Editing a minibinder against a Reichenbachiella DUF2867 protein

The target is a DUF2867 domain-containing protein from Reichenbachiella, possibly just one domain of it.

Target sequence: MNPSLDRIDYSDTFRITNHFDSLSTIAKAIFGSGPKWVILLFKLRNQIVSFFGLKTAKAPNLTQELKVGSSIGLFKVFSLSNHQIILGEDDSHLNFRVLITNQNTSSQNISVTTQVEINNFFGKIYFTFIRPIHPLIVKALLKNIDK

Starting minibinder: DEERREKVRRALAALRLYGNRFFERLDALVEDEEVREYIERFRRGGEEMVAEIEARIAAGAVDEELLRMIEFFAEFFENYQPTSEDIRELREAV

Predicted structure:
Amino acid sequence: MNPSLDRIDYSDTFRITNHFDSLSTIAKAIFGSGPKWVILLFKLRNQIVSFFGLKTAKAPNLTQELKVGSSIGLFKVFSLSNHQIILGEDDSHLNFRVLITNQNTSSQNISVTTQVEINNFFGKIYFTFIRPIHPLIVKALLKNIDK
Amino acid sequence: DEERREKVRRALAALRLYGNRFFERLDALVEDEEVREYIERFRRGGEEMVAEIEARIAAGAVDEELLRMIEFFAEFFENYQPTSEDIRELREAV
Repeated sequence: MNPSLDRIDYSDTFRITNHFDSLSTIAKAIFGSGPKWVILLFKLRNQIVSFFGLKTAKAPNLTQELKVGSSIGLFKVFSLSNHQIILGEDDSHLNFRVLITNQNTSSQNISVTTQVEINNFFGKIYFTFIRPIHPLIVKALLKNIDK
Repeated sequence: DEERREKVRRALAALRLYGNRFFERLDALVEDEEVREYIERFRRGGEEMVAEIEARIAAGAVDEELLRMIEFFAEFFENYQPTSEDIRELREAV
């Protein structure tokens, strides 16, 4: 599993303040649930993968402790350290990574960076559709952990 | 082949029709100007998507994969019915 993308076609970063939760707890909170409309967008991506006969990544949903290779929902853990967790997924349409980093600052100490590598025309079309609302997606996922 | 080009033309027309209806439904549900601004961004994303498809057609890259992709998005817009709950969830994210 490679935590780094070969090419970054899109990137953004959001910051929150949270001095009380571990990075593992933050990752579970971000990716363990979400609003109905965010879940629908993930289902849309997965239906595109399935519809064109491409393999979907199958990940165990049983995580008692996060480690490299574990999954949270549809996302795999690519890298895990005391100051950074990298989650993501690879498929034939696009690869993405979400980097959750403790910056060790007094405020806005948790950075959440999304990186996307587009692999084909379908990935480009899907991401072109999603890109204008991607900030809302991230804000919705971060809502309950910005303390 | 000409049969495939005709199917793509019809599928693109359906995508435009159902896309317009989808966004008309969203507009009808939205009263908040901040949410309306995000809906307009979403509409522009859909317009950019159609422009990318049209560019691929103009380049002569009309294949079965393109047809299936257009039909998939057309079906998404035809079948998804935005609700007041969807608007409320968007407003909370803003």

Nothing here has been tested at the bench, so all structures and effects on binding are model predictions.

The first variant makes the edit R56E in the binder's second helix, and it ranks worse than the starting design. A positive side chain becomes negative, but neither sequence can be placed reliably on the target, so there are no contacts to explain the drop. The starting design remains the parent sequence.

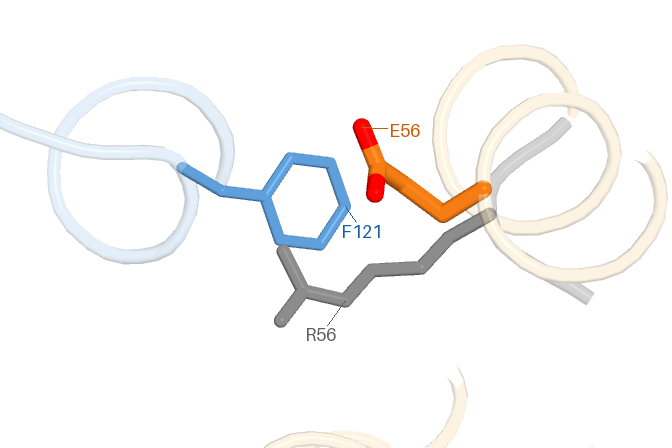
R56E near target Phe121, with the old side chain in gray, the new one in orange and target residues in blue. Dashes in these pictures mark polar contacts in a single prediction; the text follows the consensus of the predictions, so the two can differ.

With A93L, in the fourth helix, predicted binding is greatly improved. The binder now settles into a credible pose, with Leu93 against the target's Lys139 and Ala140. Leucine reaches farther than alanine, and probably provides an anchor by covering Ala140 and the nonpolar stem of the lysine. This becomes the parent sequence.

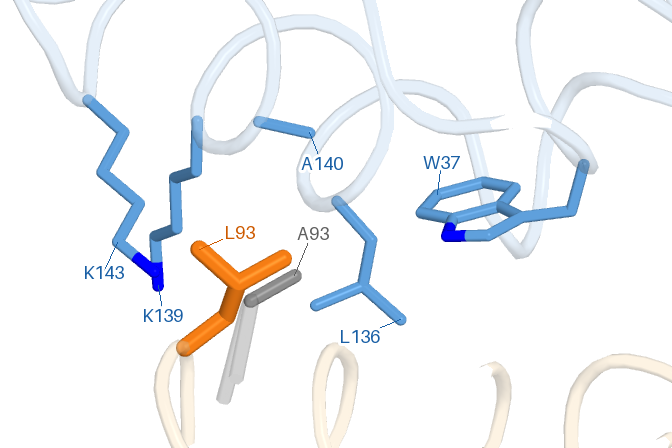
A93L with target Trp37, Leu136, Lys139, Ala140 and Lys143.

Adding E52L in the second helix makes the modelled interaction much stronger. Glu52 lies against the target's Lys124 and Ile125 and forms a salt bridge with the lysine. Leu52 gives up that bridge and rests on Phe121, Lys124 and Thr128. Covering this largely nonpolar surface seems to be worth more than the charge pair. The parent sequence now carries both leucines.

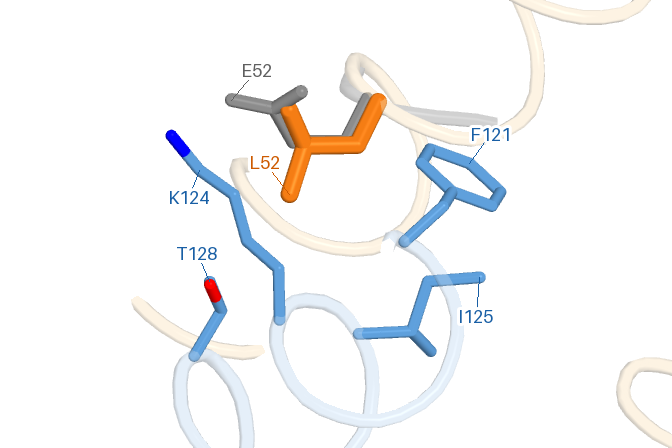
E52L with target Phe121, Lys124, Ile125 and Thr128.

A variant combining F42M in the second helix with E65I and F76M in the third ranks worse. Met42 keeps the target's Ile133 but loses Phe129, while Ile65 adds Phe51 to the glutamate's contacts with Phe52 and Phe122. Met76 still meets Leu40 and Phe129 but misses Leu41 and Leu44, and binder Phe73 slips off Ile48 and Ile125. Thinner packing around the third helix could outweigh the gains, though no single edit can be blamed.

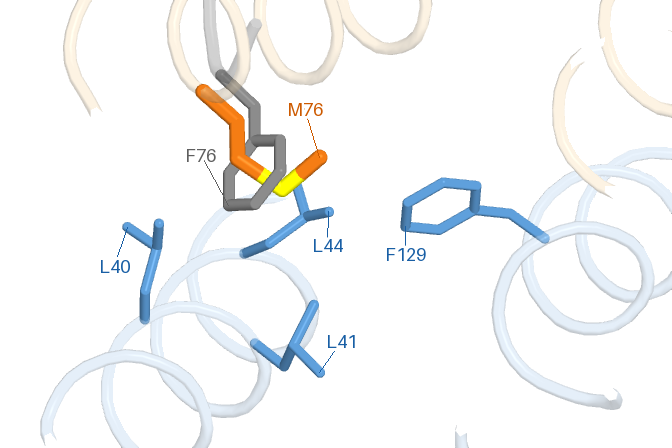
F76M with target Leu40, Leu41, Leu44 and Phe129.

F42I, G45N and I53R, all in the second helix, together reduce predicted binding sharply. No reliable pose remains. In the parent sequence, Phe42 sits on the target's Phe129 and Ile133, Gly45 grazes Thr128, Phe129 and Pro132, and Ile53 grazes Phe121 and Ile125. Asparagine may crowd the close approach at position 45, and arginine brings charge to an oily patch, but these effects cannot be separated from losing the ring at 42.

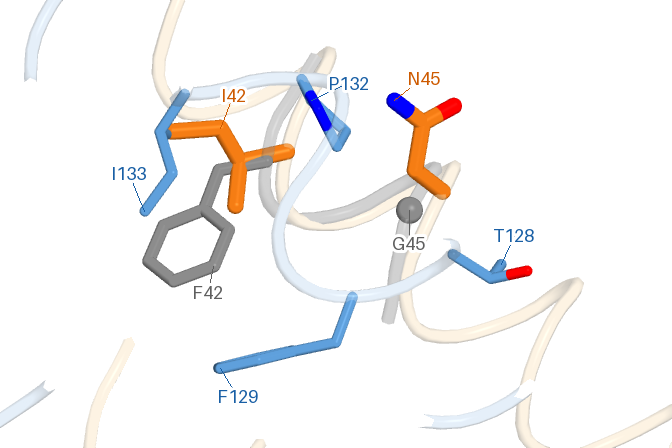
F42I and G45N, overlaid on the parent sequence's pose, with target Thr128, Phe129, Pro132 and Ile133.

The modelled interaction gets weaker with L52H. Histidine contacts the target's Lys124 and Ile125, as the original glutamate does, and lacks leucine's contacts with Phe121 and Thr128. Two polar residues trailing leucine suggest that this site prefers an aliphatic side chain. Leu52 stays.

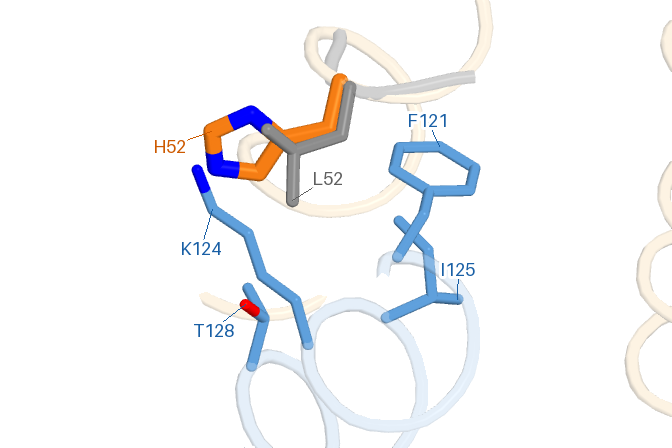
L52H with target Phe121, Lys124, Ile125 and Thr128.

Next, R56E is combined with R68H and E75N in the third helix, and the variant ranks far worse. Position 56 still lies on the target's Phe121, position 68 still lies on Phe51, and position 75 has no lasting contact either way. The contacts do not explain the loss.

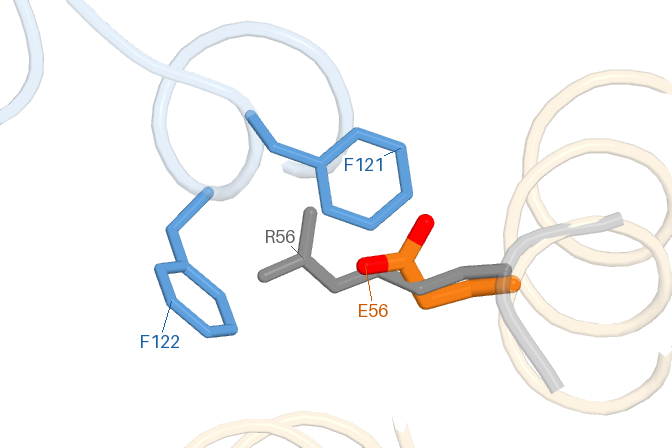
R56E, from the three-edit variant, with target Phe121 and Phe122.

R56E alone, on the same parent sequence, also greatly reduces predicted binding, so this edit could account for the previous result. Both side chains touch the target's Phe121, which again leaves the cause open. One possibility is that arginine's long stem and flat, positive tip suit an aromatic ring better than a carboxylate does. Arg56 is retained.

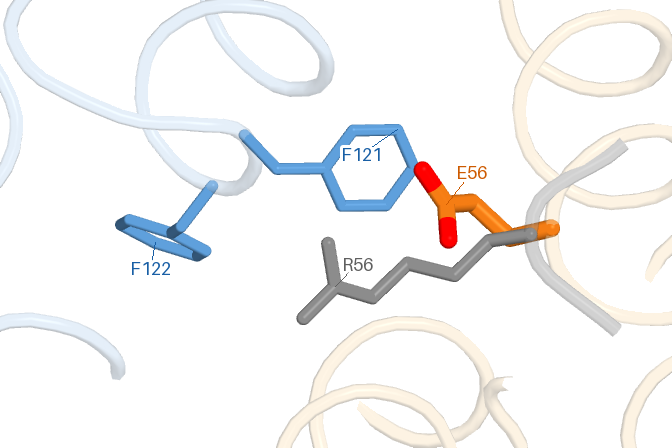
R56E as a single edit, with target Phe121 and Phe122.

Making L52A, R56H and F73W together leaves the modelled interaction much weaker. The binder no longer has a dependable pose. Alanine removes most of the side chain at 52, and histidine replaces the arginine on the target's Phe121. Phe73, in the third helix, nestles among the target's Leu44, Ile48, Ile125, Tyr126 and Phe129, where tryptophan may be too bulky. Any of the three could be responsible.

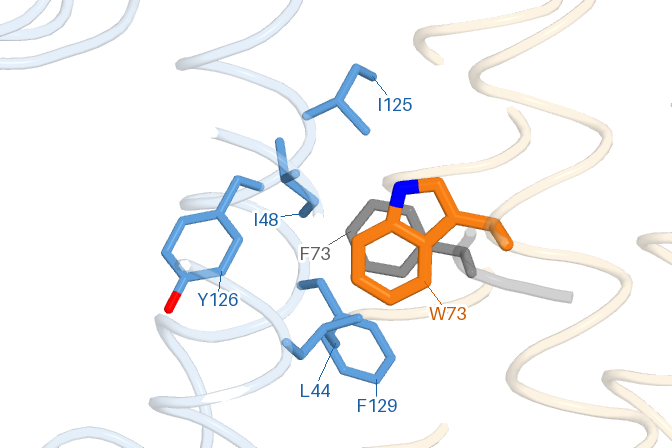
F73W with target Leu44, Ile48, Ile125, Tyr126 and Phe129.

E89D, in the fourth helix, leaves predicted binding essentially unchanged. Both acids only brush the target's Pro35 and Trp37, so shortening the side chain while keeping its charge apparently matters little. The parent sequence keeps Glu89.

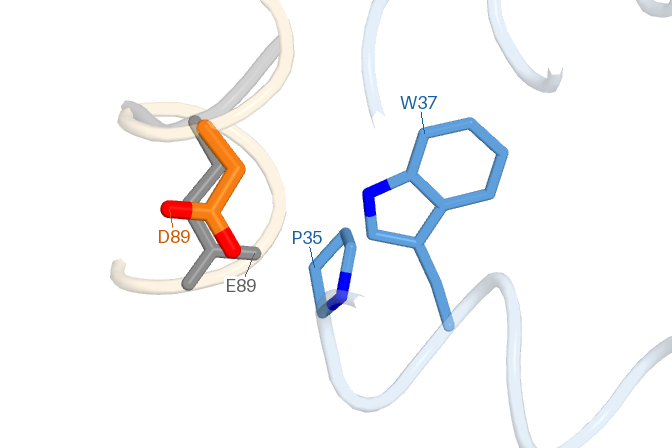
E89D with target Pro35 and Trp37.

The Y38F variant, edited in the second helix, ranks worse. Tyr38 rests on the target's Leu136, and phenylalanine adds Ile133 and Ile137. Binder Leu26 also gains Trp37, and Arg41 hydrogen bonds to the backbone of Pro132. In the third helix, however, Glu65 loses the target's Phe122, Met69 loses Ile48 and Phe73 loses Tyr126. Removing the hydroxyl may shift the binder, buying local contacts at the expense of central ones.

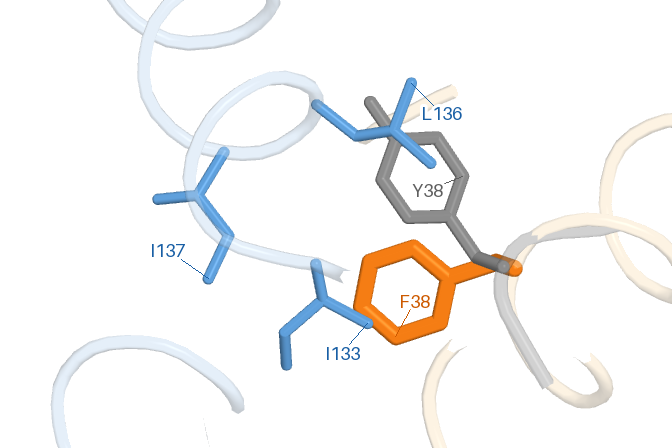
Y38F, with the earlier binder overlaid on the new pose, beside target Ile133, Leu136 and Ile137.

With F72Y in the third helix, the modelled interaction stays about as strong. Either ring lies on the target's Gln47, Ile48 and Phe51, although neighboring Phe73 loses Ile125 in the variant. The hydroxyl seems tolerated without offering any benefit, and it is not carried forward.

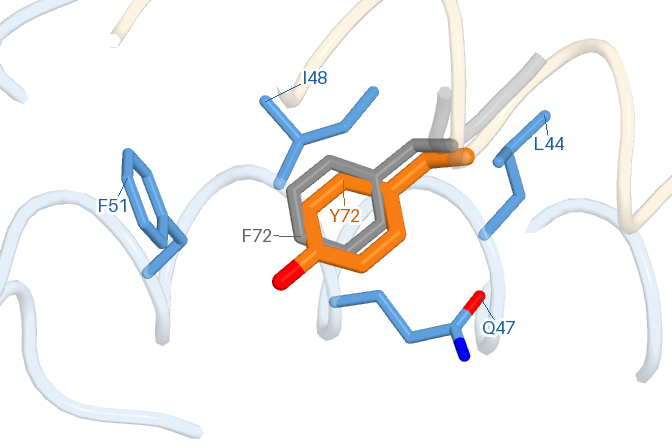
F72Y with target Leu44, Gln47, Ile48 and Phe51.

Predicted binding is reduced by M49L in the second helix. Both residues contact the target's Ile125 and Phe129, so no lost partner explains this. Flexible, unbranched methionine may simply fit between them better than leucine can.

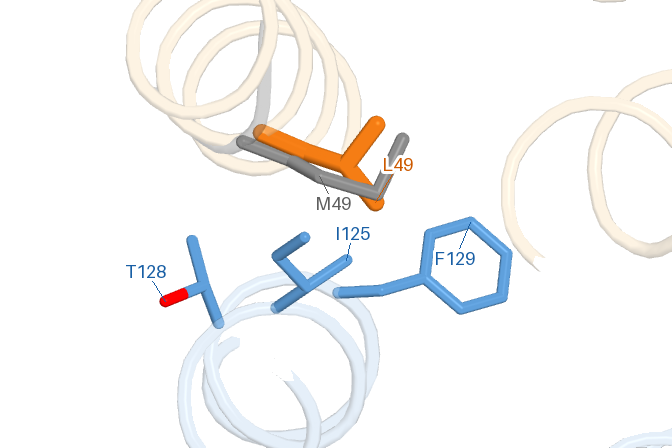
M49L with target Ile125, Thr128 and Phe129.

One helical turn along, I53L ranks about level with the parent sequence. Leu53 sits more fully on the target's Phe121 and Ile125, which isoleucine only skims, but binder Leu52 trades Phe121 for Ile125. The neighbors appear to share out the same surface differently, with no net gain. Ile53 stays.

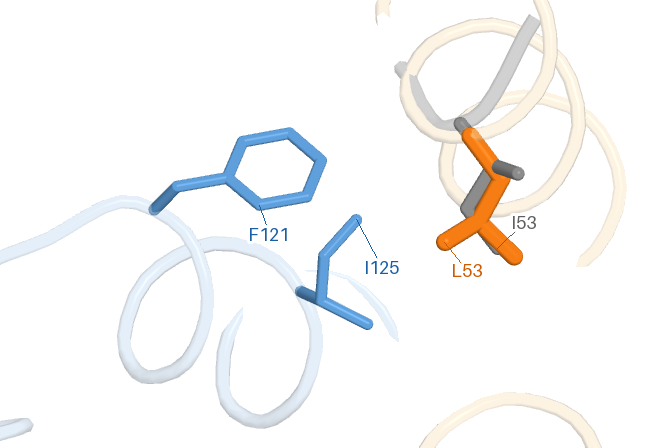
I53L with target Phe121 and Ile125.

L93F makes the modelled interaction weaker. The ring keeps the target's Ala140 and reaches Pro35, Leu136 and Lys143, but gives up Lys139. Since alanine and phenylalanine both trail leucine, a medium-sized side chain seems to fit best, even though the larger one touches more of the target.

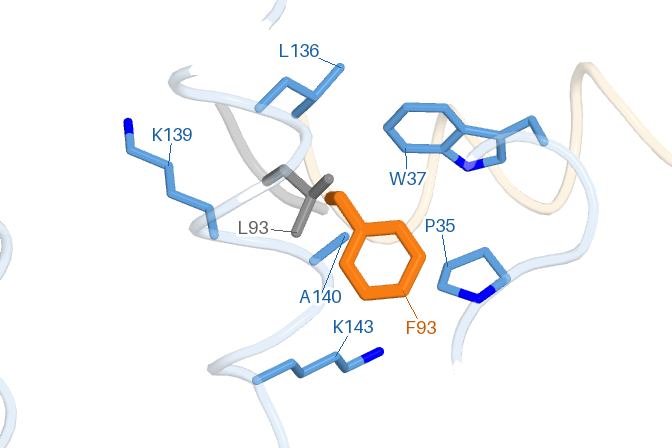
L93F with target Pro35, Trp37, Leu136, Lys139, Ala140 and Lys143.

When Y38Q, F42M and E65G are made together, predicted binding is improved. Gln38 keeps the target's Leu136 and adds a hydrogen bond to the backbone of Pro132. Met42 only skims Pro132 and Ile133, and Gly65 only skims Phe51, Phe52 and Phe122, so both pack less than the residues they replace. Binder Leu93 gains Trp37, while Phe73 loses Ile125. The new hydrogen bond may help, as may removing a charge from an aromatic patch, but neither is tested alone, and F42M also appears in a variant that ranks worse. All three edits are carried forward.

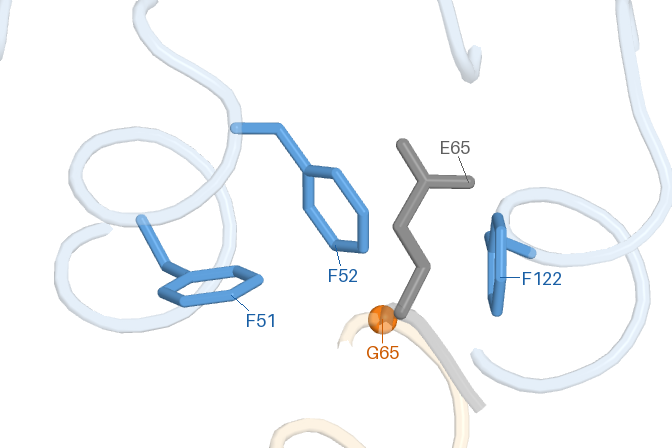
E65G with target Phe51, Phe52 and Phe122.

The best design overall therefore carries Y38Q, F42M, E52L, E65G and A93L. It ranks far better than the start and has a confidently predicted interface.

Its sequence: DEERREKVRRALAALRLYGNRFFERLDALVEDEEVREQIERMRRGGEEMVALIEARIAAGAVDEGLLRMIEFFAEFFENYQPTSEDIRELRELV

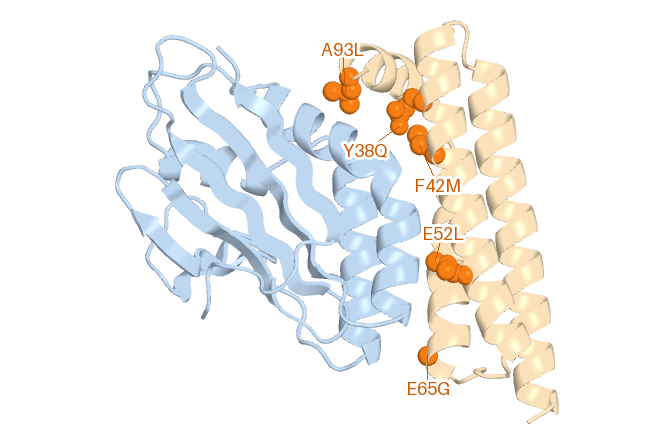
The whole final complex, with the target in pale blue, the binder in pale orange and side chains that differ from the start as orange spheres.

The predictions favor broad hydrophobic coverage of the target's helices. In the binder's third helix, Met69, Phe72, Phe73, Phe76 and Phe77 cover a surface that includes the target's Leu40, Leu44, Ile48, Phe51, Tyr126 and Phe129, and Tyr80 in the following loop extends it to Trp37. Tyrosine is tolerated at 72, while the variants replacing Phe73 or Phe76 rank worse, though both carry other edits.

On the second helix, the models prefer methionine at 49 against the target's Ile125 and Phe129, leucine at 52 across Phe121, Lys124 and Thr128, and arginine at 56 on Phe121. Isoleucine and leucine serve equally at 53. On the fourth helix, they prefer leucine at 93, among the target's Trp37, Leu136, Lys139 and Ala140, with binder Leu90 also on Leu136. Polar links complete the interface: Gln38 to the target's Pro132 backbone, Glu89 to Trp37 and Glu92 to Lys143. Gln38, Met42 and Gly65 are supported only as a set.

The predictions argue against glutamate at 56, glutamate or histidine at 52, leucine at 49, phenylalanine at 38, and alanine or phenylalanine at 93. They favor side chains that fit while preserving the central packing, and an extra contact or salt bridge does not by itself make a design rank better.